# Recognition of a Mixed Polar and Apolar Surface on RidA by a Nanobody

A surface that places carboxylates and amides beside small hydrocarbon groups poses a problem of compensation. A partner can profit from covering the hydrocarbon, but it must replace the hydrogen bonds that neighbouring polar groups lose when water is displaced. The site considered here, formed by helices and loops of the enamine deaminase RidA from Actinomycetes, is such a surface, and the binder is a nanobody (VHH). All structures and binding effects described here are computed, and none is measured.

Target sequence: MTAREPIRTSDAPPPAGSYSQAIRHQGLVWLAGQTPRTSDGARLNDSSFEVQARQALQNTEAVAVAAGTSLQHAVSVTVYLRDPEDRTEFDDLWRDFVTVPYPARAIVQSDLPGFDIEISAVCAIPE

Starting nanobody: EVQLVESGGGVVQPGGSLRLSCVASRIDIRNYLMAWYRQTPGNQRDWLATITLSGSTGYADSVKGRFTVSRDNAKNTVYLQMNSLRPEDTALYYCRDLFYGYWGQGTLVTVSS

Predicted complex (target, then binder):
């Protein structure tokens, strides 16, 4: 294999542009941003924050698993929230996907086009 | 409403095997990631394994190579095959759907000589 390995899975939405769902490189997996779309492309923009967040987390986890890891091995997670008041609810929800030691995390307000959350992550490959 | 019911727990000697089942009702597991967790008294629930829609799997380091998660969508059931069991595997085992976050009631596994 080359030094960078693209990852693709049907368990998450296909890329909507010129990017990979993830790139595996040097013991890390760099996960593309995931929005609240189902794997078959349905957009959950009108759903509650909880439904949108869980879909984005599920998408991120699906790509991580396909790459040989999991959000349970995340080292860095960036969360974009349309409404910063959703951060407490997100923190409650995301514990279903992460474990101690928790990853480094940033939560940033962003004017997301029509959805409430996008998640990007870097995960370690367990040895 | 939505129910996840684990079964298959019991008492087994070290080195033994058990197969746990998690039967879901009022939720179609075909569309969701499913996971197994375990819990000892006084501790939080520890993640063990996740299985994706298409059947890809991921495992915690403590069980990798010994446990296998699988799914049978026609029976709306997720399985955890546990081999080479150790005393530290003694716990209450739960399945969970990762989208809605429902938990089952748990099934107890005791590994003792």
């Amino acid at each position: 294999m080359t030094a960078r390995e693209p990852i693709r899975t049907s368990d998450a939405p296909p890329p909507a542009g010129s990017y990979s769902q993830a790139i595996r490189h040097q013991g890390l997996v760099w996960l593309a941003g995931q929005t609240p779309r189902t794997s078959d492309g349905a957009r959950l923009n009108d759903s509650s924050f909880e439904v949108q967040a869980r879909q984005a987390l599920q998408n991120t986890e699906a790509v991580a698993v396909a790459a040989g890891t999991s959000l349970q091995h995340a080292v860095s997670v960036t969360v974009y929230l349309r409404d910063p008041e959703d951060r407490t609810e997100f923190d409650d929800l995301w514990r279903d996907f992460v474990t101690v030691p928790y990853p480094a995390r940033a939560i940033v307000q962003s004017d997301l086009p029509g959805f409430d959350i996008e998640i990007s992550a870097v995960c370690a490959i367990p040895e | 409403e939505v129910q996840l019911v684990e079964s298959g727990g019991g008492v087994v000697q070290p080195g033994g095997s058990l197969r746990l089942s998690c039967v879901a009702s009022r939720i179609d597991i075909r569309n969701y990631l499913m996971a197994w967790y375990r819990q000892t008294p006084g501790n939080q629930r520890d993640w063990l394994a996740t299985i994706t829609l298409s059947g890809s799997t991921g495992y915690a380091d403590s069980v990798k190579g010994r446990f296998t998660v699988s799914r049978d969508n026609a029976k709306n059931t997720v399985y955890l095959q546990m081999n080479s069991l150790r005393p530290e595997d003694t716990a209450l085992y739960y399945c969970r759907d990762l989208f809605y976050g429902y938990w089952g009631q748990g099934t107890l596994v005791t590994v003792s000589s």

Residues are numbered sequentially along each chain, without an antibody numbering scheme. In the starting model, L33 of the binder's CDR1 lies against target Q58, E61 and A62. In CDR2, T52 and S54 hydrogen-bond to target D11, and T52 also meets target V65. In CDR3, R96 forms a salt bridge with target D96 but sits near the like charge of target R54, while L98 contacts target F97 and F99 rests on target R54 and Q55. From the framework, Y37 hydrogen-bonds to the backbone of target D96, and W47 covers target S70 and Q72.

Every substitution is in the binder. Each mutant is made from, and compared with, the best design so far, called the template.

## 1. T50->Y + S54->L

The bottom line on T50->Y + S54->L is much poorer predicted binding. In the template, binder T50 grazes target E61, and binder S54 bonds to target D11 through both backbone and side chain. The mutant has no reliable bound model. Leucine removes a hydroxyl and tyrosine adds bulk, so either could be responsible.

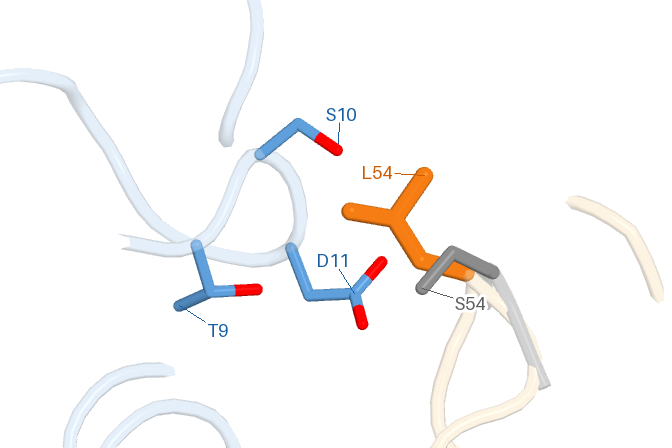
S54->L overlaid on the template's pose near target T9, S10 and D11, with the old side chain gray, the new one orange and target residues blue. Each close-up shows one of several predicted models, with close polar atoms joined by dashes; the text counts only contacts that most of the models share.

## 2. L53->P + S56->F

With L53->P + S56->F, predicted binding comes out stronger than for the template. Both original CDR2 residues make only marginal contact. Now binder P53 rests against target D11, and binder F56 covers target V65 and A66. The phenyl ring plausibly shields this apolar patch from water, and proline may stiffen the loop, although their contributions cannot be separated. This mutant becomes the template.

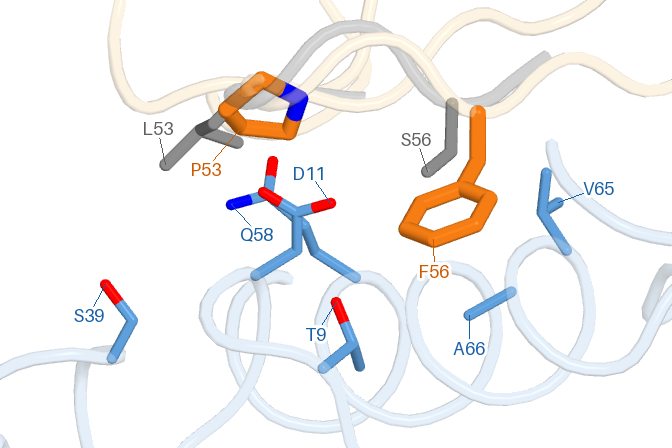
L53->P + S56->F with target D11, S39, V65 and A66 among the surrounding residues.

## 3. S54->H

For S54->H, the predicted outcome is a loss of affinity. Histidine preserves the hydrogen bonding to target D11, lies against that residue and also bonds to target S10, while binder T50 gains contact with target V65. These added contacts do not explain the loss. Serine stays.

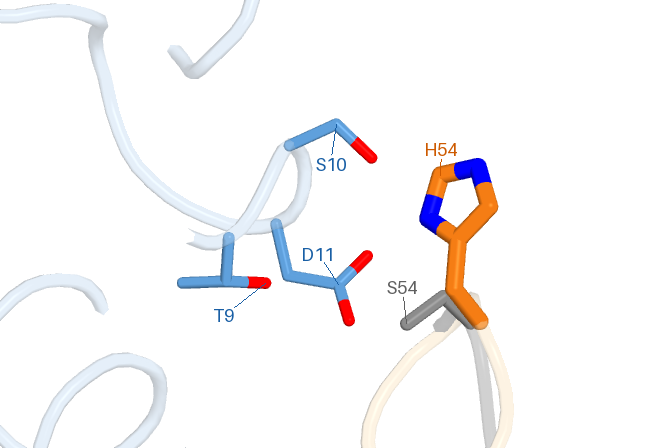
S54->H beside target T9, S10 and D11.

## 4. S54->Y

The complex between the target and the S54->Y mutant is predicted to hold far less tightly than the template complex. No dependable pose emerges. Tyrosine has a hydroxyl, but carries it beyond a rigid ring, probably too far out to reproduce the close approach of serine to target D11.

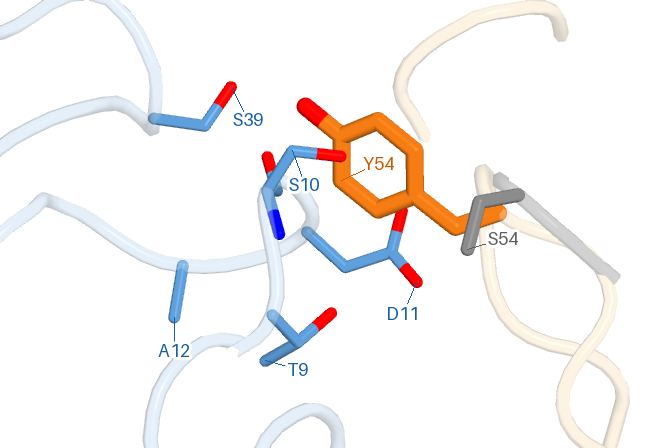
S54->Y superimposed on the template's pose, with target T9, S10, D11, A12 and S39.

## 5. T50->E + T52->S

The computed outcome of T50->E + T52->S for engagement of the target is a large loss. The mutant cannot be placed with confidence. Glutamate at binder position 50 would bring negative charge toward target E61, while serine at 52 keeps a hydroxyl for target D11 but gives up a methyl group near target V65. Repulsion, lost packing or both may be at work.

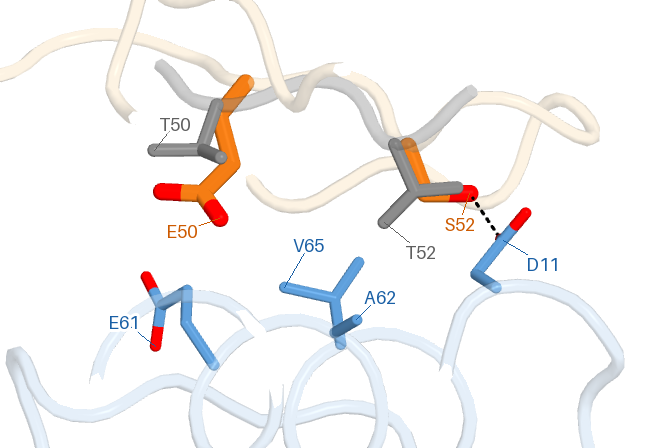
T50->E + T52->S with target D11, E61, A62 and V65.

## 6. Y32->E + F56->H

On balance, Y32->E + F56->H leaves predicted binding essentially unaffected. Binder residue 32, in CDR1, only brushes target Q58 in either form. Histidine covers target V65 and A66 as phenylalanine does, and binder L98 gains a backbone hydrogen bond to target R54. The patch seems to accept a more polar ring, unless the substitutions offset each other. The template is retained.

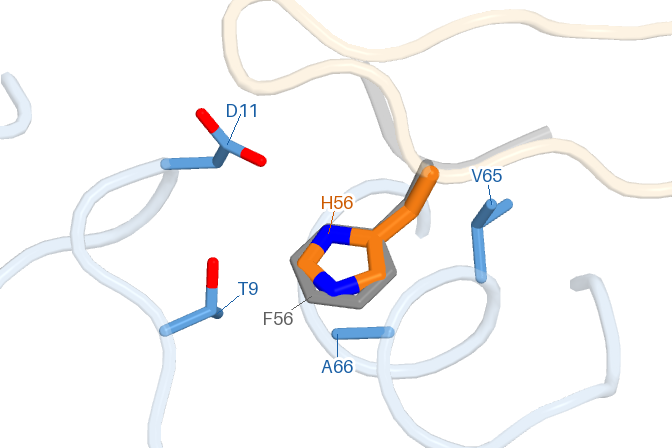
F56->H near target T9, D11, V65 and A66.

## 7. T52->L

With T52->L, modelled binding comes out far weaker than for the template. Threonine serves both kinds of surface here, hydrogen-bonding to target D11 while touching target V65. Leucine is larger and offers the carboxylate no donor. That mismatch is a likely cause, although the mutant yields no trustworthy pose in which to check it.

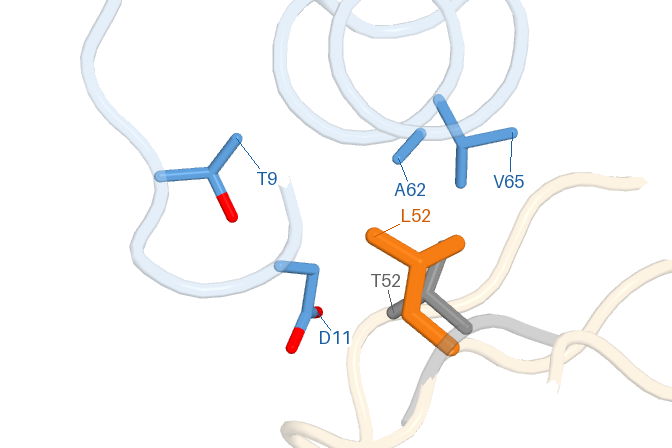
T52->L among target T9, D11, A62 and V65.

## 8. L33->N

For L33->N, the predicted outcome is a gain of affinity. Leucine lies across target Q58, E61 and A62 and bonds to Q58 through its own backbone. Asparagine exchanges these contacts for a side-chain hydrogen bond to the backbone of target Q58.

The neighbours also adjust. Binder T50 now bonds to target E61 and meets target V65, and binder T52 reaches target A62. Binder R96 is no longer close to the positive charge of target R54, though binder L98 loses contact with target F97. A compact amide probably suits this largely polar stretch and lets CDR2 settle closer. N33 is carried forward.

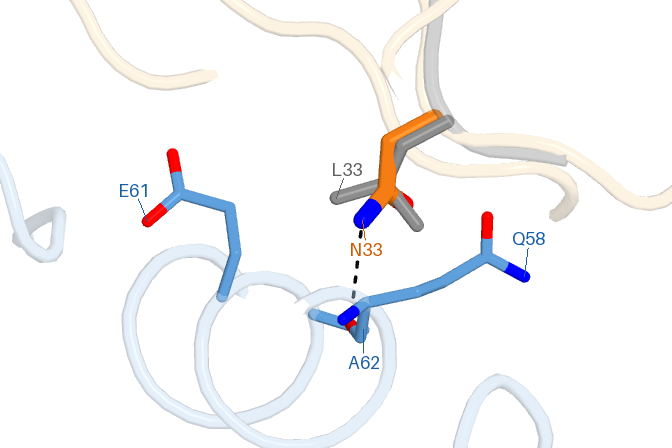
L33->N opposite target Q58, E61 and A62.

## 9. T57->L

The T57->L mutant is expected to form a far looser complex with the target than the template does. Binder T57, in CDR2, only skims target V65, and the mutant has no credible pose, so contacts leave the loss unexplained. A longer side chain may be hard to accommodate here.

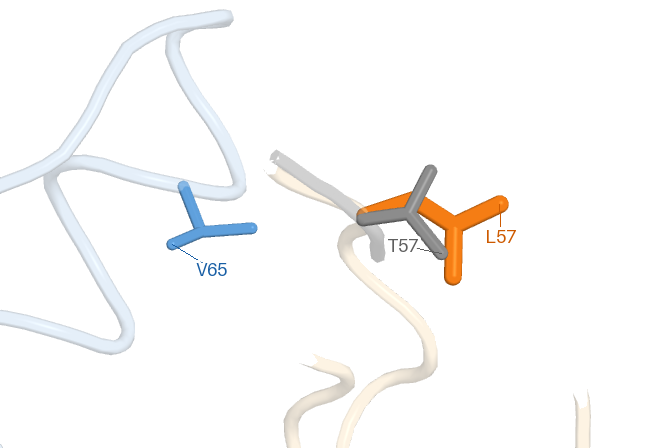
T57->L placed on the template's pose beside target V65.

## 10. T52->Y + G101->D

The predicted effect of T52->Y + G101->D on target engagement is a large loss. The bound arrangement becomes uncertain. Tyrosine probably cannot fit where binder T52 nestles among target D11, A62 and V65. Binder G101, in CDR3, lightly touches target R54, so aspartate might offer charge attraction, but its own effect is unknown.

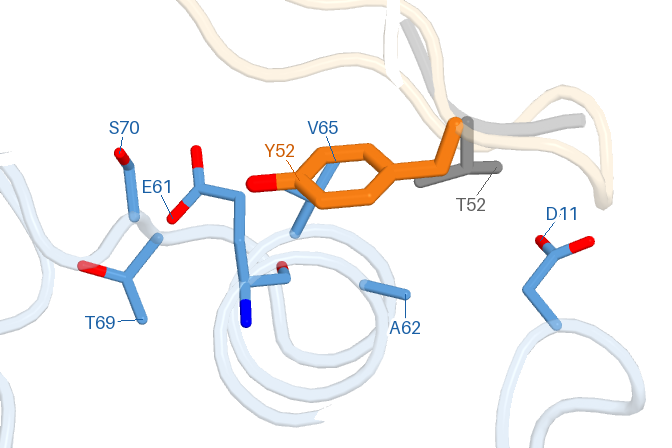
T52->Y overlaid on the template's pose, with target residues including D11, E61, A62 and V65.

## 11. F99->Y

The bottom line on F99->Y is much poorer computed binding. Binder F99 lies against target R54, Q55 and Q58, and its backbone hydrogen-bonds to target R54. Adding only a hydroxyl leaves no reliable pose. The tip of the ring may lack either the room or a partner for a polar group.

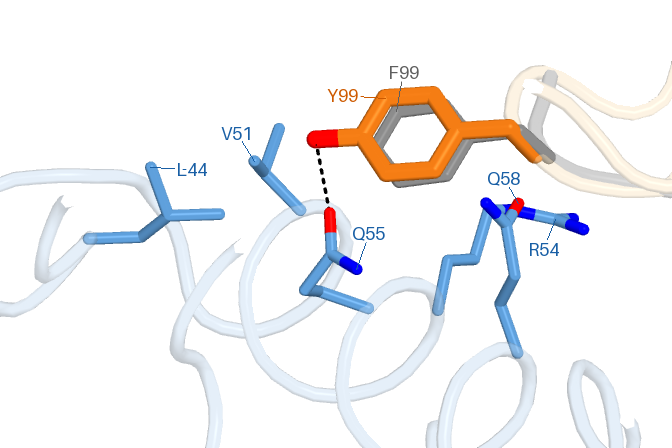
F99->Y with target L44, V51, R54, Q55 and Q58.

## 12. F99->R

With F99->R, predicted binding comes out far weaker than for the template. Again the binder cannot be positioned with confidence. Arginine removes the phenyl ring and would place a positive charge beside target R54. Together with the tyrosine mutant, this suggests a preference for an apolar ring against the methylene groups of these polar target residues.

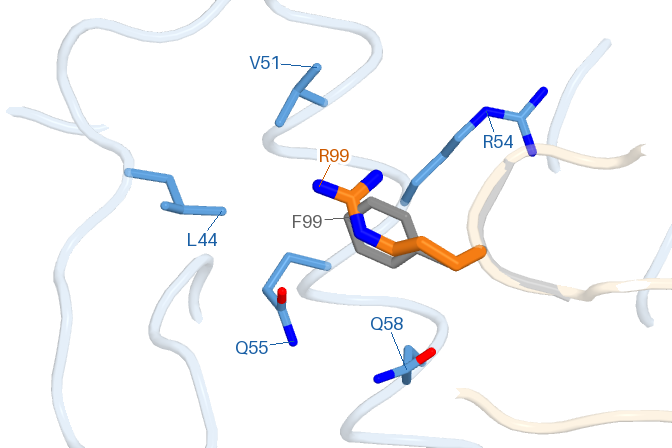
F99->R superimposed on the template's pose near target V51, R54, Q55 and Q58.

## 13. F56->G + T57->M

For F56->G + T57->M, the prediction is a large loss of affinity. In the current template, binder F56 covers target T9, V65 and A66, whereas glycine keeps only a glancing contact with V65. Methionine at binder position 57 is as peripheral as threonine. Uncovering the patch is a plausible cause, but the earlier leucine mutant suggests that length at 57 could also be costly.

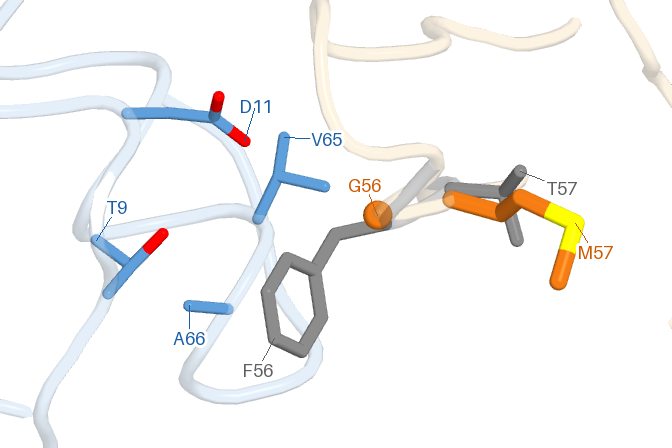
F56->G + T57->M with target T9, D11, V65 and A66.

## 14. N33->Q + T52->V

The complex with the N33->Q + T52->V mutant is modelled as much less tight than the template complex. Its geometry is unresolved. Glutamine extends the amide by a methylene and may overshoot the backbone of target Q58. Valine preserves the shape of threonine but lacks the hydroxyl that bonds to target D11. Either change could account for the loss.

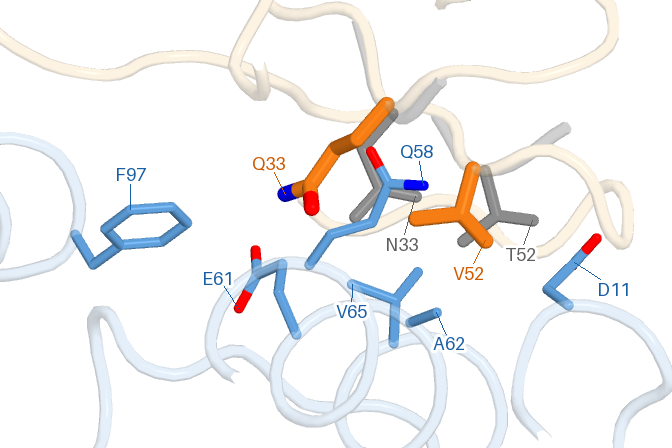
N33->Q + T52->V placed on the template's pose, with target residues including D11, Q58, A62 and V65.

## 15. T50->S + P53->K

The expected outcome of T50->S + P53->K for engagement of the target is a large loss. Binder T50 by now bonds to target E61 and contacts target V65, while binder P53 rests on target D11. With no convincing pose, the cause is conjectural: serine sheds a methyl group, and lysine removes the constraint of proline, perhaps outweighing any attraction to the carboxylate.

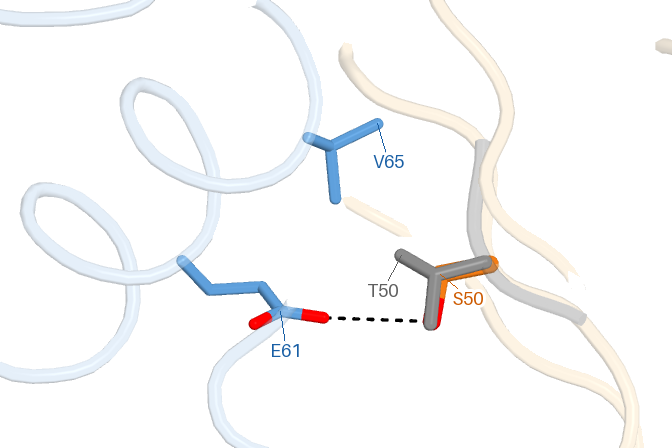
T50->S beside target E61 and V65.

## 16. S54->G

The net result of S54->G is much poorer predicted binding. Glycine deletes the side chain that bonds to target D11 and frees the backbone, and no well-defined pose remains. Since larger residues also fare worse, this position appears to need small size and a hydrogen-bond donor together.

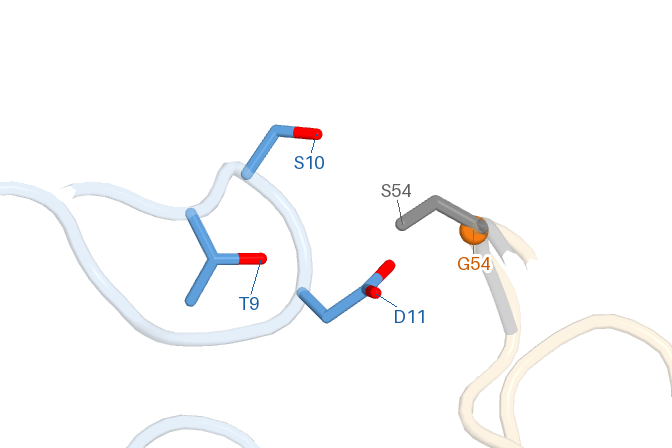
S54->G near target T9, S10 and D11.

## 17. T52->G

With T52->G, computed binding comes out far weaker than for the template. The mutant lacks a dependable pose. Glycine can supply neither the hydroxyl for target D11 nor the packing against target A62 and V65, so excess bulk is unlikely to be the only source of losses at this position.

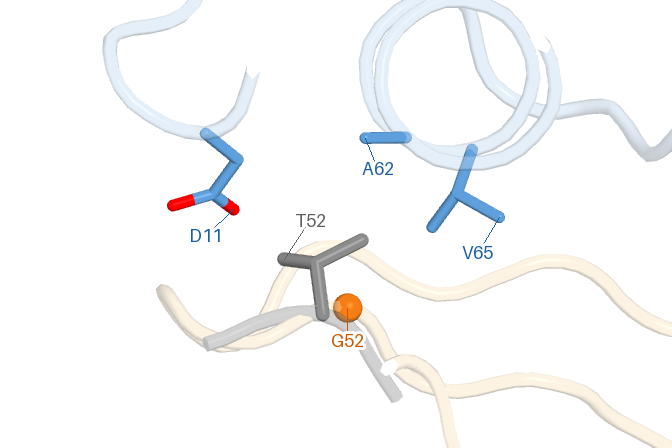
T52->G with target D11, A62 and V65.

## 18. T57->A

For T57->A, the predicted outcome is a gain of affinity. Alanine, like threonine, merely grazes target V65, so contacts do not account for the gain. Given the losses with leucine and with the methionine-containing mutant, a small residue may simply help CDR2 sit comfortably. A57 is kept.

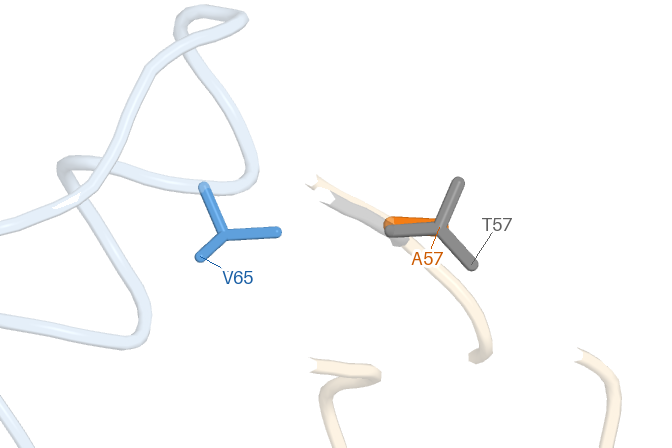
T57->A beside target V65.

## The resulting nanobody

The best design overall carries L33->N + L53->P + S56->F + T57->A. It is predicted to bind far better than the starting nanobody, with moderate confidence in the modelled interface.

Final sequence: EVQLVESGGGVVQPGGSLRLSCVASRIDIRNYNMAWYRQTPGNQRDWLATITPSGFAGYADSVKGRFTVSRDNAKNTVYLQMNSLRPEDTALYYCRDLFYGYWGQGTLVTVSS

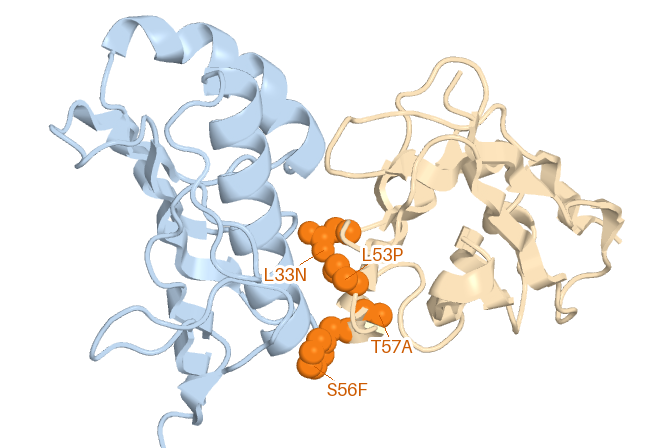
The whole final complex, with the target pale blue, the binder pale orange and side chains that differ from the start as orange spheres.

## What the target asks of a binder

The predictions favor compact hydrogen-bonding side chains opposite the polar groups: binder T52 and S54 at target D11, binder T50 at target E61, and binder N33 at the backbone of target Q58. The threonines also reach target V65, joining polar and apolar recognition in one residue.

They favor phenylalanine at binder position 99 against target R54, Q55 and Q58, and alanine at binder position 57. A ring at binder position 56 over target V65 and A66 is favored in combination with binder P53. Binder Y37 and R96 at target D96, and binder W47 on target S70 and Q72, persist in the final model, although no mutant tests them.

The predictions disfavor enlarging or deleting the binder side chains at 52 and 54, lengthening the one at 57, and placing a hydroxyl or positive charge at 99. An acid facing target E61 is also suspect, though that evidence comes only from a double mutant.